Biochemist: The target is 2,3-butanediol dehydrogenase from Lactobacillaceae: MTMVKAAVIYGPKDIRFEKRNIPDPAPDEVQIEVAFNGICGSDIHEYLEGMDLATMPHPLTHMQAPLIPGHEFSGTISKIGKQVSKLRIGDKVAVEPMIACGKCPECLSGHYNWCEHAIGSDQSAGFLGFSANGGLAEKCNVKSTFAHLLPTNFPLDLGALVEPVSVAAQAVMASRVSPGDDVLIQGAGPIGLFTALIAQISGAHHVIINDMSEERLDLANELGVQYPIRADSQKSLAHAISTITENQGVDVAFDCAGVQPTLTGAIQALKNGGKVTVIALFQHPPVVDVRALLKKGGSLLTSYGYANIFDRVIKIIDTYRSLFKRVITKKIELNELVSEGIESLEKDKKQAKILVRLHS

The starting design is an 82-residue minibinder: SRKEELKEEAYKILDEVKEELKENGELDEEDEEDFPKHEDLMVRFRKDMNGEPKVNVVLIGHPKFNDVADEIAKRLEKKFLN

The predicted pose of the binder on its target:
Amino acid sequence: MTMVKAAVIYGPKDIRFEKRNIPDPAPDEVQIEVAFNGICGSDIHEYLEGMDLATMPHPLTHMQAPLIPGHEFSGTISKIGKQVSKLRIGDKVAVEPMIACGKCPECLSGHYNWCEHAIGSDQSAGFLGFSANGGLAEKCNVKSTFAHLLPTNFPLDLGALVEPVSVAAQAVMASRVSPGDDVLIQGAGPIGLFTALIAQISGAHHVIINDMSEERLDLANELGVQYPIRADSQKSLAHAISTITENQGVDVAFDCAGVQPTLTGAIQALKNGGKVTVIALFQHPPVVDVRALLKKGGSLLTSYGYANIFDRVIKIIDTYRSLFKRVITKKIELNELVSEGIESLEKDKKQAKILVRLHS
Amino acid sequence: SRKEELKEEAYKILDEVKEELKENGELDEEDEEDFPKHEDLMVRFRKDMNGEPKVNVVLIGHPKFNDVADEIAKRLEKKFLN
């Protein structure tokens, strides 16, 4: 048992900074001395409204609020469970925040992101920080299979990006973006920005990102996204796409915003044989223009979470360290989480990733 | 502001390129009527993925003038980015 400083979410708008007891790691776990934890849009939404946090005992963890939030973290192993053989004390890791049963057909086939038991009856998400204690604390226990070793001298602040970049990389790889493809990204929040960067790294020819916020588009420009545009109508979007693609349309469109206009625009932007991949969670079921897809021979795909991709993303970030460093726009202390993190991100569209520092 | 200076220079270069094409006989009657206006021009400072400064120019709604957009970008980069 170790007393640690933690953020603890009790409910909407009720995060308290407390000392909490963290047990020794289970036999198959490692204990992480957390270095950095990134703030996700889902953390902001949880703070403001409460949606994914377990309010009943979760079926796999048996935990519920109040919980320690945070699912985008990295750190150094400080303790290991007795059955851990592939990781050592002092190893630097990026954490995959999955909670999965390991026993259902989806887990056994390697699709643990589709685990049949991960979502609680209260619709709580199967992730550290929502249905179990997460990384907004000095220490966190994690299954050893979900602690991914970082290369020697890999910066721990970049280690906190592995999770959000993995969401984007999963979508790009599942969509089979090929060298020479033209790509549209709907929404320039962090997932949209990462999706655009991964598409460019994958060899896309034209990468177009559309958002209503000039501040987000300015950041896309700073990060090297080729064609940030602000299209305020379907007509202006169509004109921008036809101009940039010389009337061909895009091979793949990603919906990272999840509202009716972005889905409609993504479908209309496709060239013949193209695909739309939805990453965003729609609050309300959207209308899908199936006739438009039929006439184009198009496909509609989805991408949820990630599976078996963390080590690949670590290599991508390692190759592009200077690029991904520019995504980190602010580092804050734990006691600043609400004022300088959550509330700042709600108001300030200039920020990409804000990291909470737990240890140097 | 530097953003406003970029935009004003982009408009100037668009007009200059139009006149150059007319003088060279490279702009037929249909293309002259269809030539992009200032309101169709999007221009932004950007960086490439290596962090190198660039200028992005798009002539919205005018794909047949993408070579003109490329020329505007080249001239702007020379003037503003050295």

How does it sit?

Structural biologist: Every structure and outcome here comes from a computational model, with no assay behind it. The binder's first strand runs past target Asn221, with binder Arg44 and Lys47 forming salt bridges to nearby acidic residues. Binder Met49 reaches from a loop to target Gln200 and Ile201, while the second strand lies against target Tyr227.

Biochemist: The first step is N50K, in that loop. What happens?

Structural biologist: By the model, the design is more likely to bind, and it becomes the parent sequence for the next replacement. Both asparagine and lysine only graze target Arg326, so the local contacts don't explain the gain. Neighbouring binder Met49 does pick up a contact with target Tyr320.

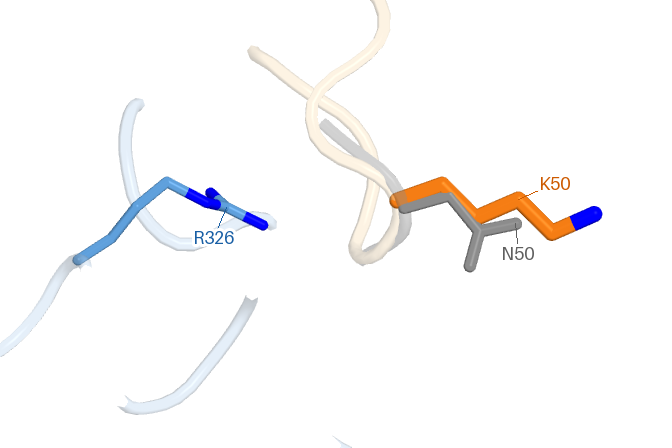
N50K beside target Arg326, with the old side chain gray, the new one orange and target residues blue. Here and below, any dashes link polar atoms that lie close in one sampled model; some don't hold up in repeat predictions, and the text doesn't count them.

Biochemist: And M49V, next door?

Structural biologist: Binding becomes far less likely in the prediction. Methionine lies against target Gln200, Ile201, Gly224, Tyr320 and Leu323, whereas the valine variant cannot be placed reliably. A short, branched side chain probably cannot fill this largely nonpolar patch.

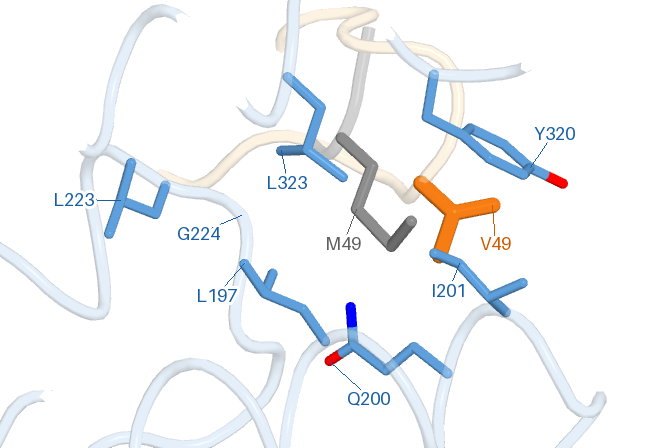
M49V among target residues including Gln200, Ile201, Tyr320 and Leu323.

Biochemist: What about R46V, on the first strand?

Structural biologist: The model makes it less likely to bind, so it is dropped. Both side chains rest on target Asn221, and binder Arg44 even gains a hydrogen bond to the backbone of target Pro228. These contacts leave the decline unexplained.

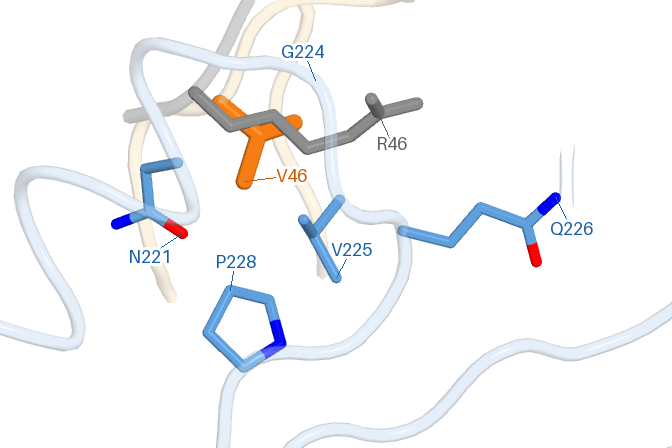
R46V near target Asn221 and Pro228.

Biochemist: And R46N at the same position?

Structural biologist: This one is predicted more likely to bind and joins N50K in the parent sequence. Asparagine keeps the contact with target Asn221 and adds hydrogen bonds to the target backbone at Val225 and Gln226. Its amide, both donor and acceptor, seems well matched to that exposed backbone.

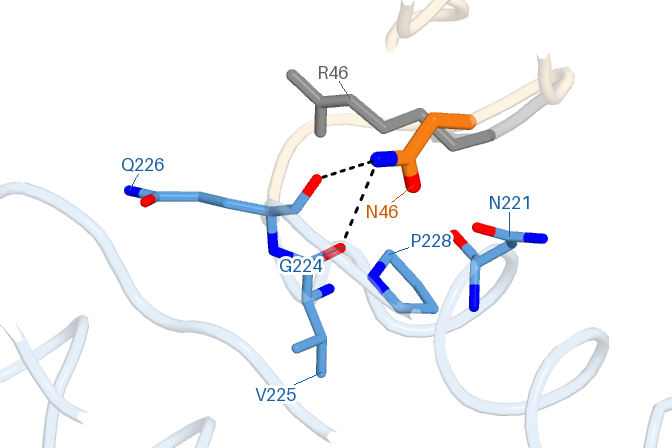
R46N with target Asn221, Val225 and Gln226.

Biochemist: What does N46T do from there?

Structural biologist: It sharply lowers the modelled likelihood of binding. No dependable pose emerges to compare with asparagine's backbone hydrogen bonds. Threonine lacks the amide and, like valine, branches close to the main chain, which may fit poorly here.

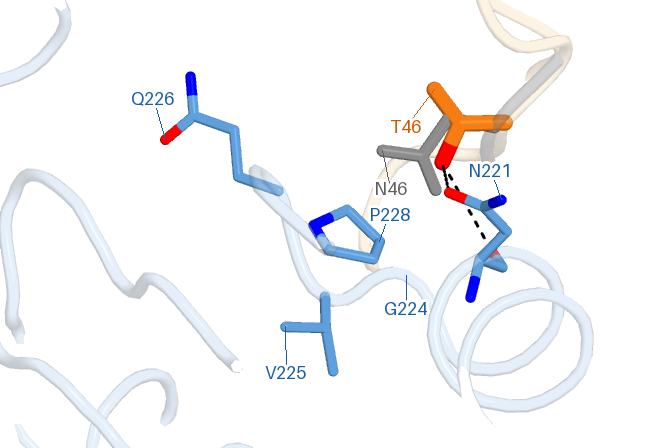
N46T near target Asn221, Val225 and Gln226.

Biochemist: How does K47R fare, further along the strand?

Structural biologist: It is about as likely to bind, by the model, and lysine stays. Arginine preserves the backbone-to-backbone hydrogen bond with target Asn221, along with the packing and salt bridge at target Glu222. Either positive residue appears to serve, although binder Met49 loses touch with target Leu197.

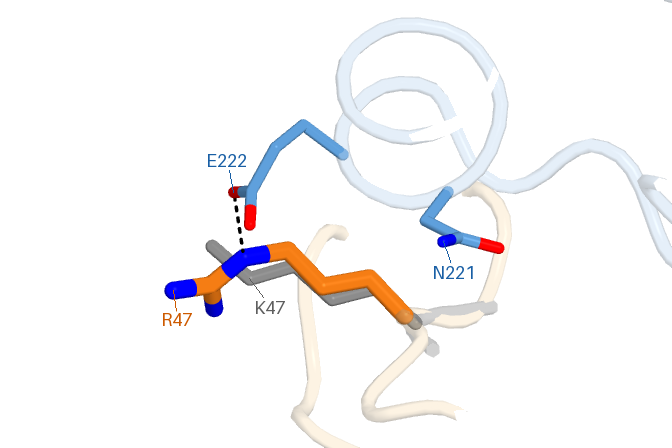
K47R with target Asn221 and Glu222.

Biochemist: And K47S?

Structural biologist: Serine leaves the design less likely to bind in the model. The backbone bond to target Asn221 survives, but the packing and salt bridge with target Glu222 disappear, suggesting that the side chain contributes too.

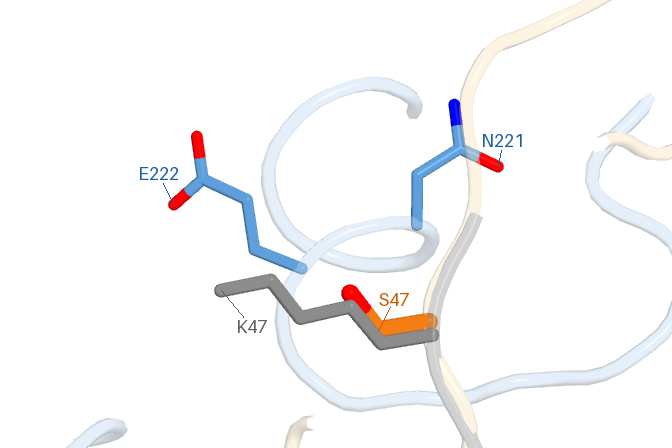
K47S beside target Asn221 and Glu222.

Biochemist: On the second strand, what comes of V58I?

Structural biologist: Binding is predicted to be less likely, so valine remains. Both residues touch target Tyr227, Thr243 and Ile244. The extra carbon may crowd that surface, though the contacts show no difference.

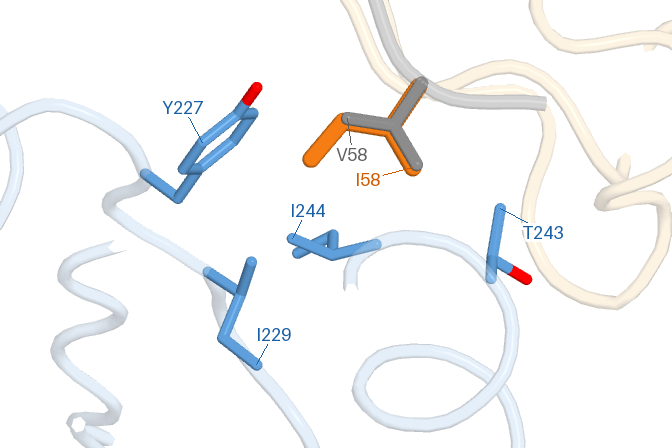
V58I with target Tyr227, Thr243 and Ile244.

Biochemist: Back on the first strand, what about R44D?

Structural biologist: The model rates it far less likely to bind. Arginine forms a salt bridge with target Glu214, leans on Leu217 and Asn221, and hydrogen-bonds to the backbone of Pro228. The variant has no trustworthy pose, plausibly because aspartate brings a short, negative side chain to an acidic patch.

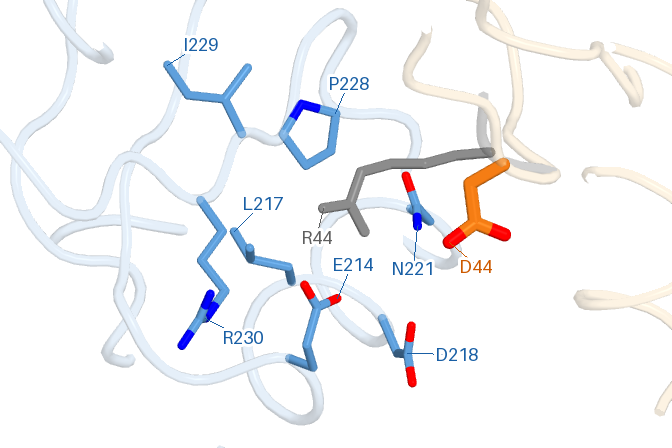
R44D laid onto the parent sequence's pose, near target Glu214, Leu217 and Asp218.

Biochemist: What happens with N46S?

Structural biologist: The computed chance of binding falls. Serine touches and hydrogen-bonds to target Asn221 but gives up the bonds to target Val225 and Gln226, perhaps for lack of reach. Binder Phe45 also loses its backbone hydrogen bond to target Asn221. Asparagine stays.

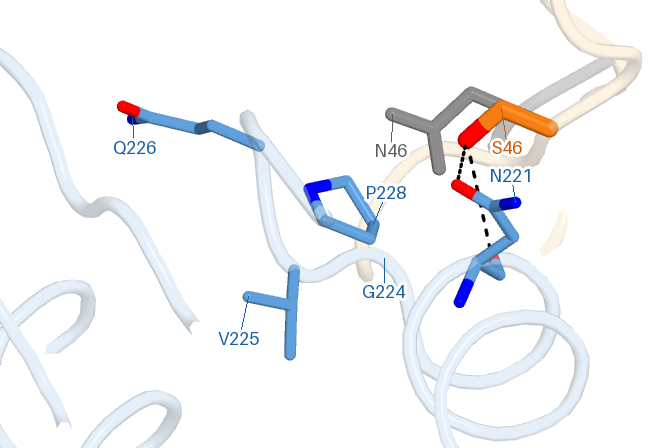
N46S with target Asn221, Val225 and Gln226.

Biochemist: And the replacement K47Q?

Structural biologist: That design is less likely to bind, by the model. Glutamine still lies against target Glu222 and hydrogen-bonds to its backbone, but the salt bridge and the backbone bond to target Asn221 are gone. Taken with serine and arginine, this suggests that positive charge matters here.

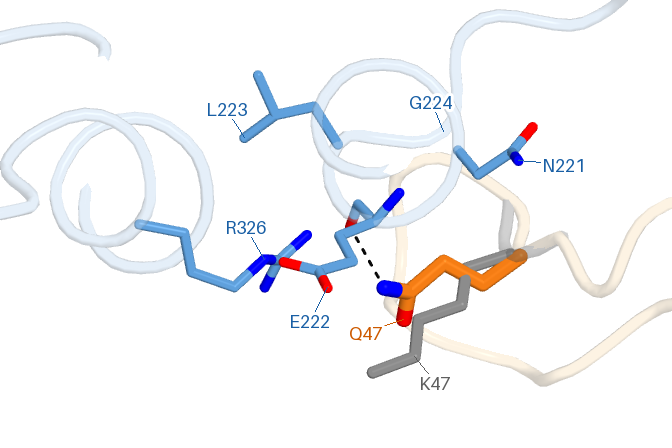
K47Q near target Asn221 and Glu222.

Biochemist: How about N56V, on the second strand?

Structural biologist: Predicted binding becomes far more likely, and valine enters the parent sequence. Asparagine's hydrogen bond to the backbone of target Gln226 goes, the contact with target Tyr227 remains, and binder Asn46 gains a hydrogen bond to target Asn221. Valine favors strands and offers the aromatic ring a nonpolar neighbour, which may outweigh the lost bond.

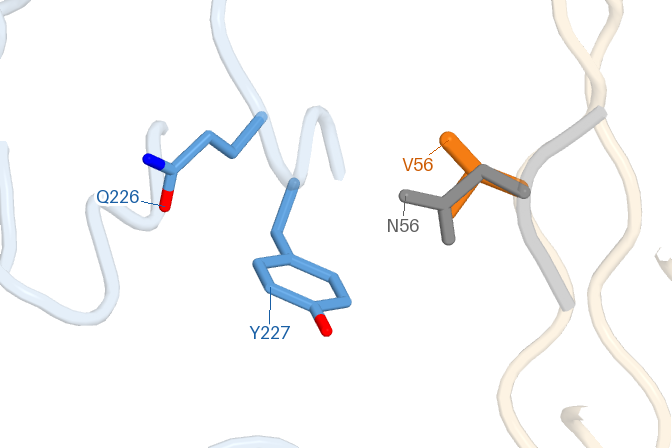
N56V beside target Gln226 and Tyr227.

Biochemist: What does R44D do in this parent sequence?

Structural biologist: It is again less likely to bind in the model, though the drop is smaller. Arginine's salt bridges to target Glu214 and Asp218 vanish, as does its packing against Leu217, Asn221 and Pro228. Aspartate keeps a hydrogen bond to target Asn221 but sits near the like charge of Asp218, which probably repels it. Binder Asn46 also loses its bond to target Gln226, while binder Asn66 gains one to target Glu246. Arginine stays.

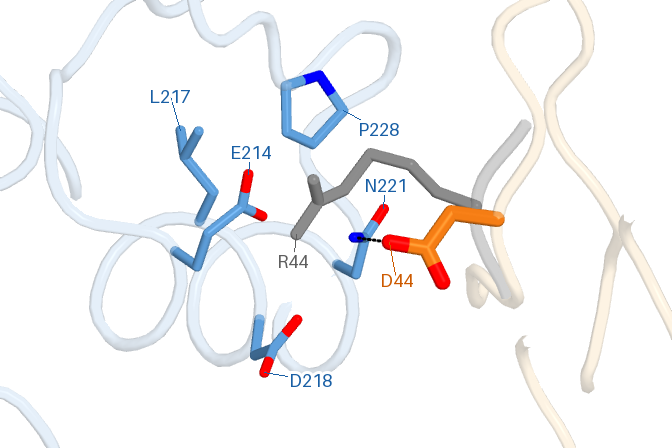
R44D with target Glu214, Asp218 and Asn221.

Biochemist: And G51W, on the second strand?

Structural biologist: The predicted likelihood of binding drops steeply. Glycine only brushes target Arg326, yet with tryptophan the model finds no convincing placement. There may be no room for the rings, or the backbone may need glycine's flexibility.

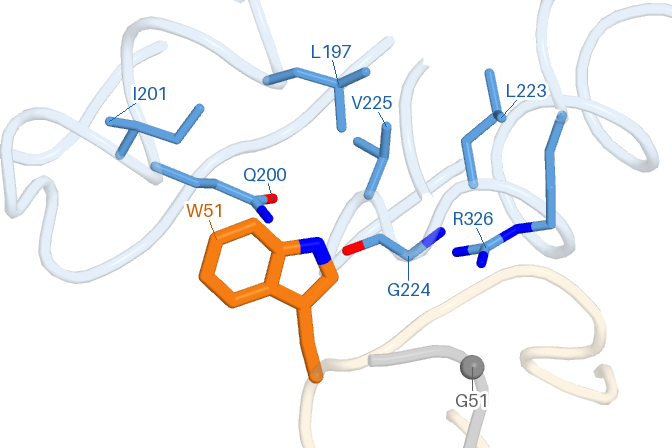
G51W laid onto the parent sequence's pose, near target Gln200, Ile201 and Arg326.

Biochemist: What about H62G, in the loop after that strand?

Structural biologist: By the model, this step makes binding far less likely. Histidine hardly meets target Thr243, whereas glycine's backbone hydrogen-bonds to it, and binder Pro63 gains contacts with target Glu246 and Asn247. Those gains don't account for the result; glycine might loosen the loop.

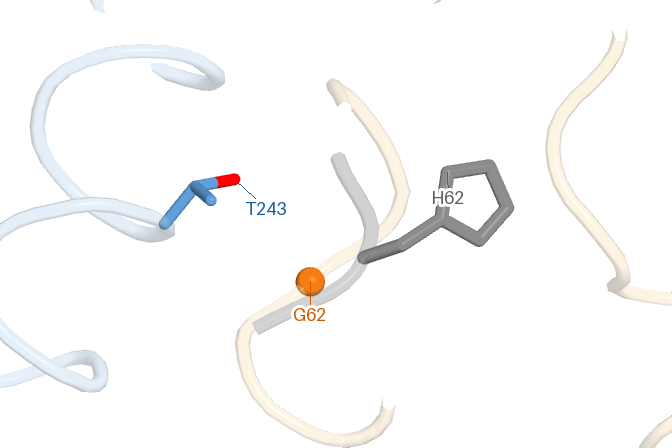
H62G beside target Thr243.

Biochemist: Which design comes out best overall?

Structural biologist: R46N/N50K/N56V, which has a confidently modelled interface and is predicted far more likely to bind than the start. Its sequence is: SRKEELKEEAYKILDEVKEELKENGELDEEDEEDFPKHEDLMVRFNKDMKGEPKVVVVLIGHPKFNDVADEIAKRLEKKFLN

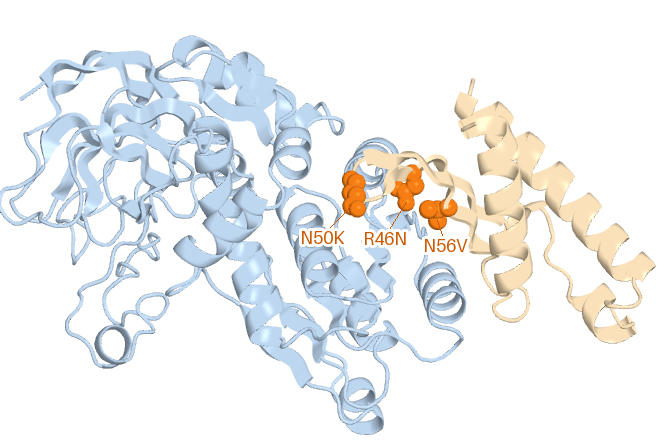
The final complex, with the target pale blue, the binder pale orange and the side chains of R46N/N50K/N56V as orange spheres.

Biochemist: So what does this target want from a binder?

Structural biologist: The predictions favor a strand running past target Asn221 with two positive side chains: binder Arg44 facing target Glu214 and Asp218, and lysine or arginine at binder position 47 facing target Glu222. Between them, binder Asn46 supplies an amide for the target backbone at Val225 and Gln226. Nonpolar contacts come from the binder's long Met49, beside target Ile201 and Leu323, and its compact Val56 and Val58, against target Tyr227. Binder Lys50 is favored too, for unclear reasons.

In the binder, the predictions argue against aspartate at 44, valine, threonine or serine at 46, uncharged side chains at 47, valine at 49 and isoleucine at 58. They also favor keeping Gly51 over tryptophan and His62 over glycine, even though both original residues scarcely touch the target.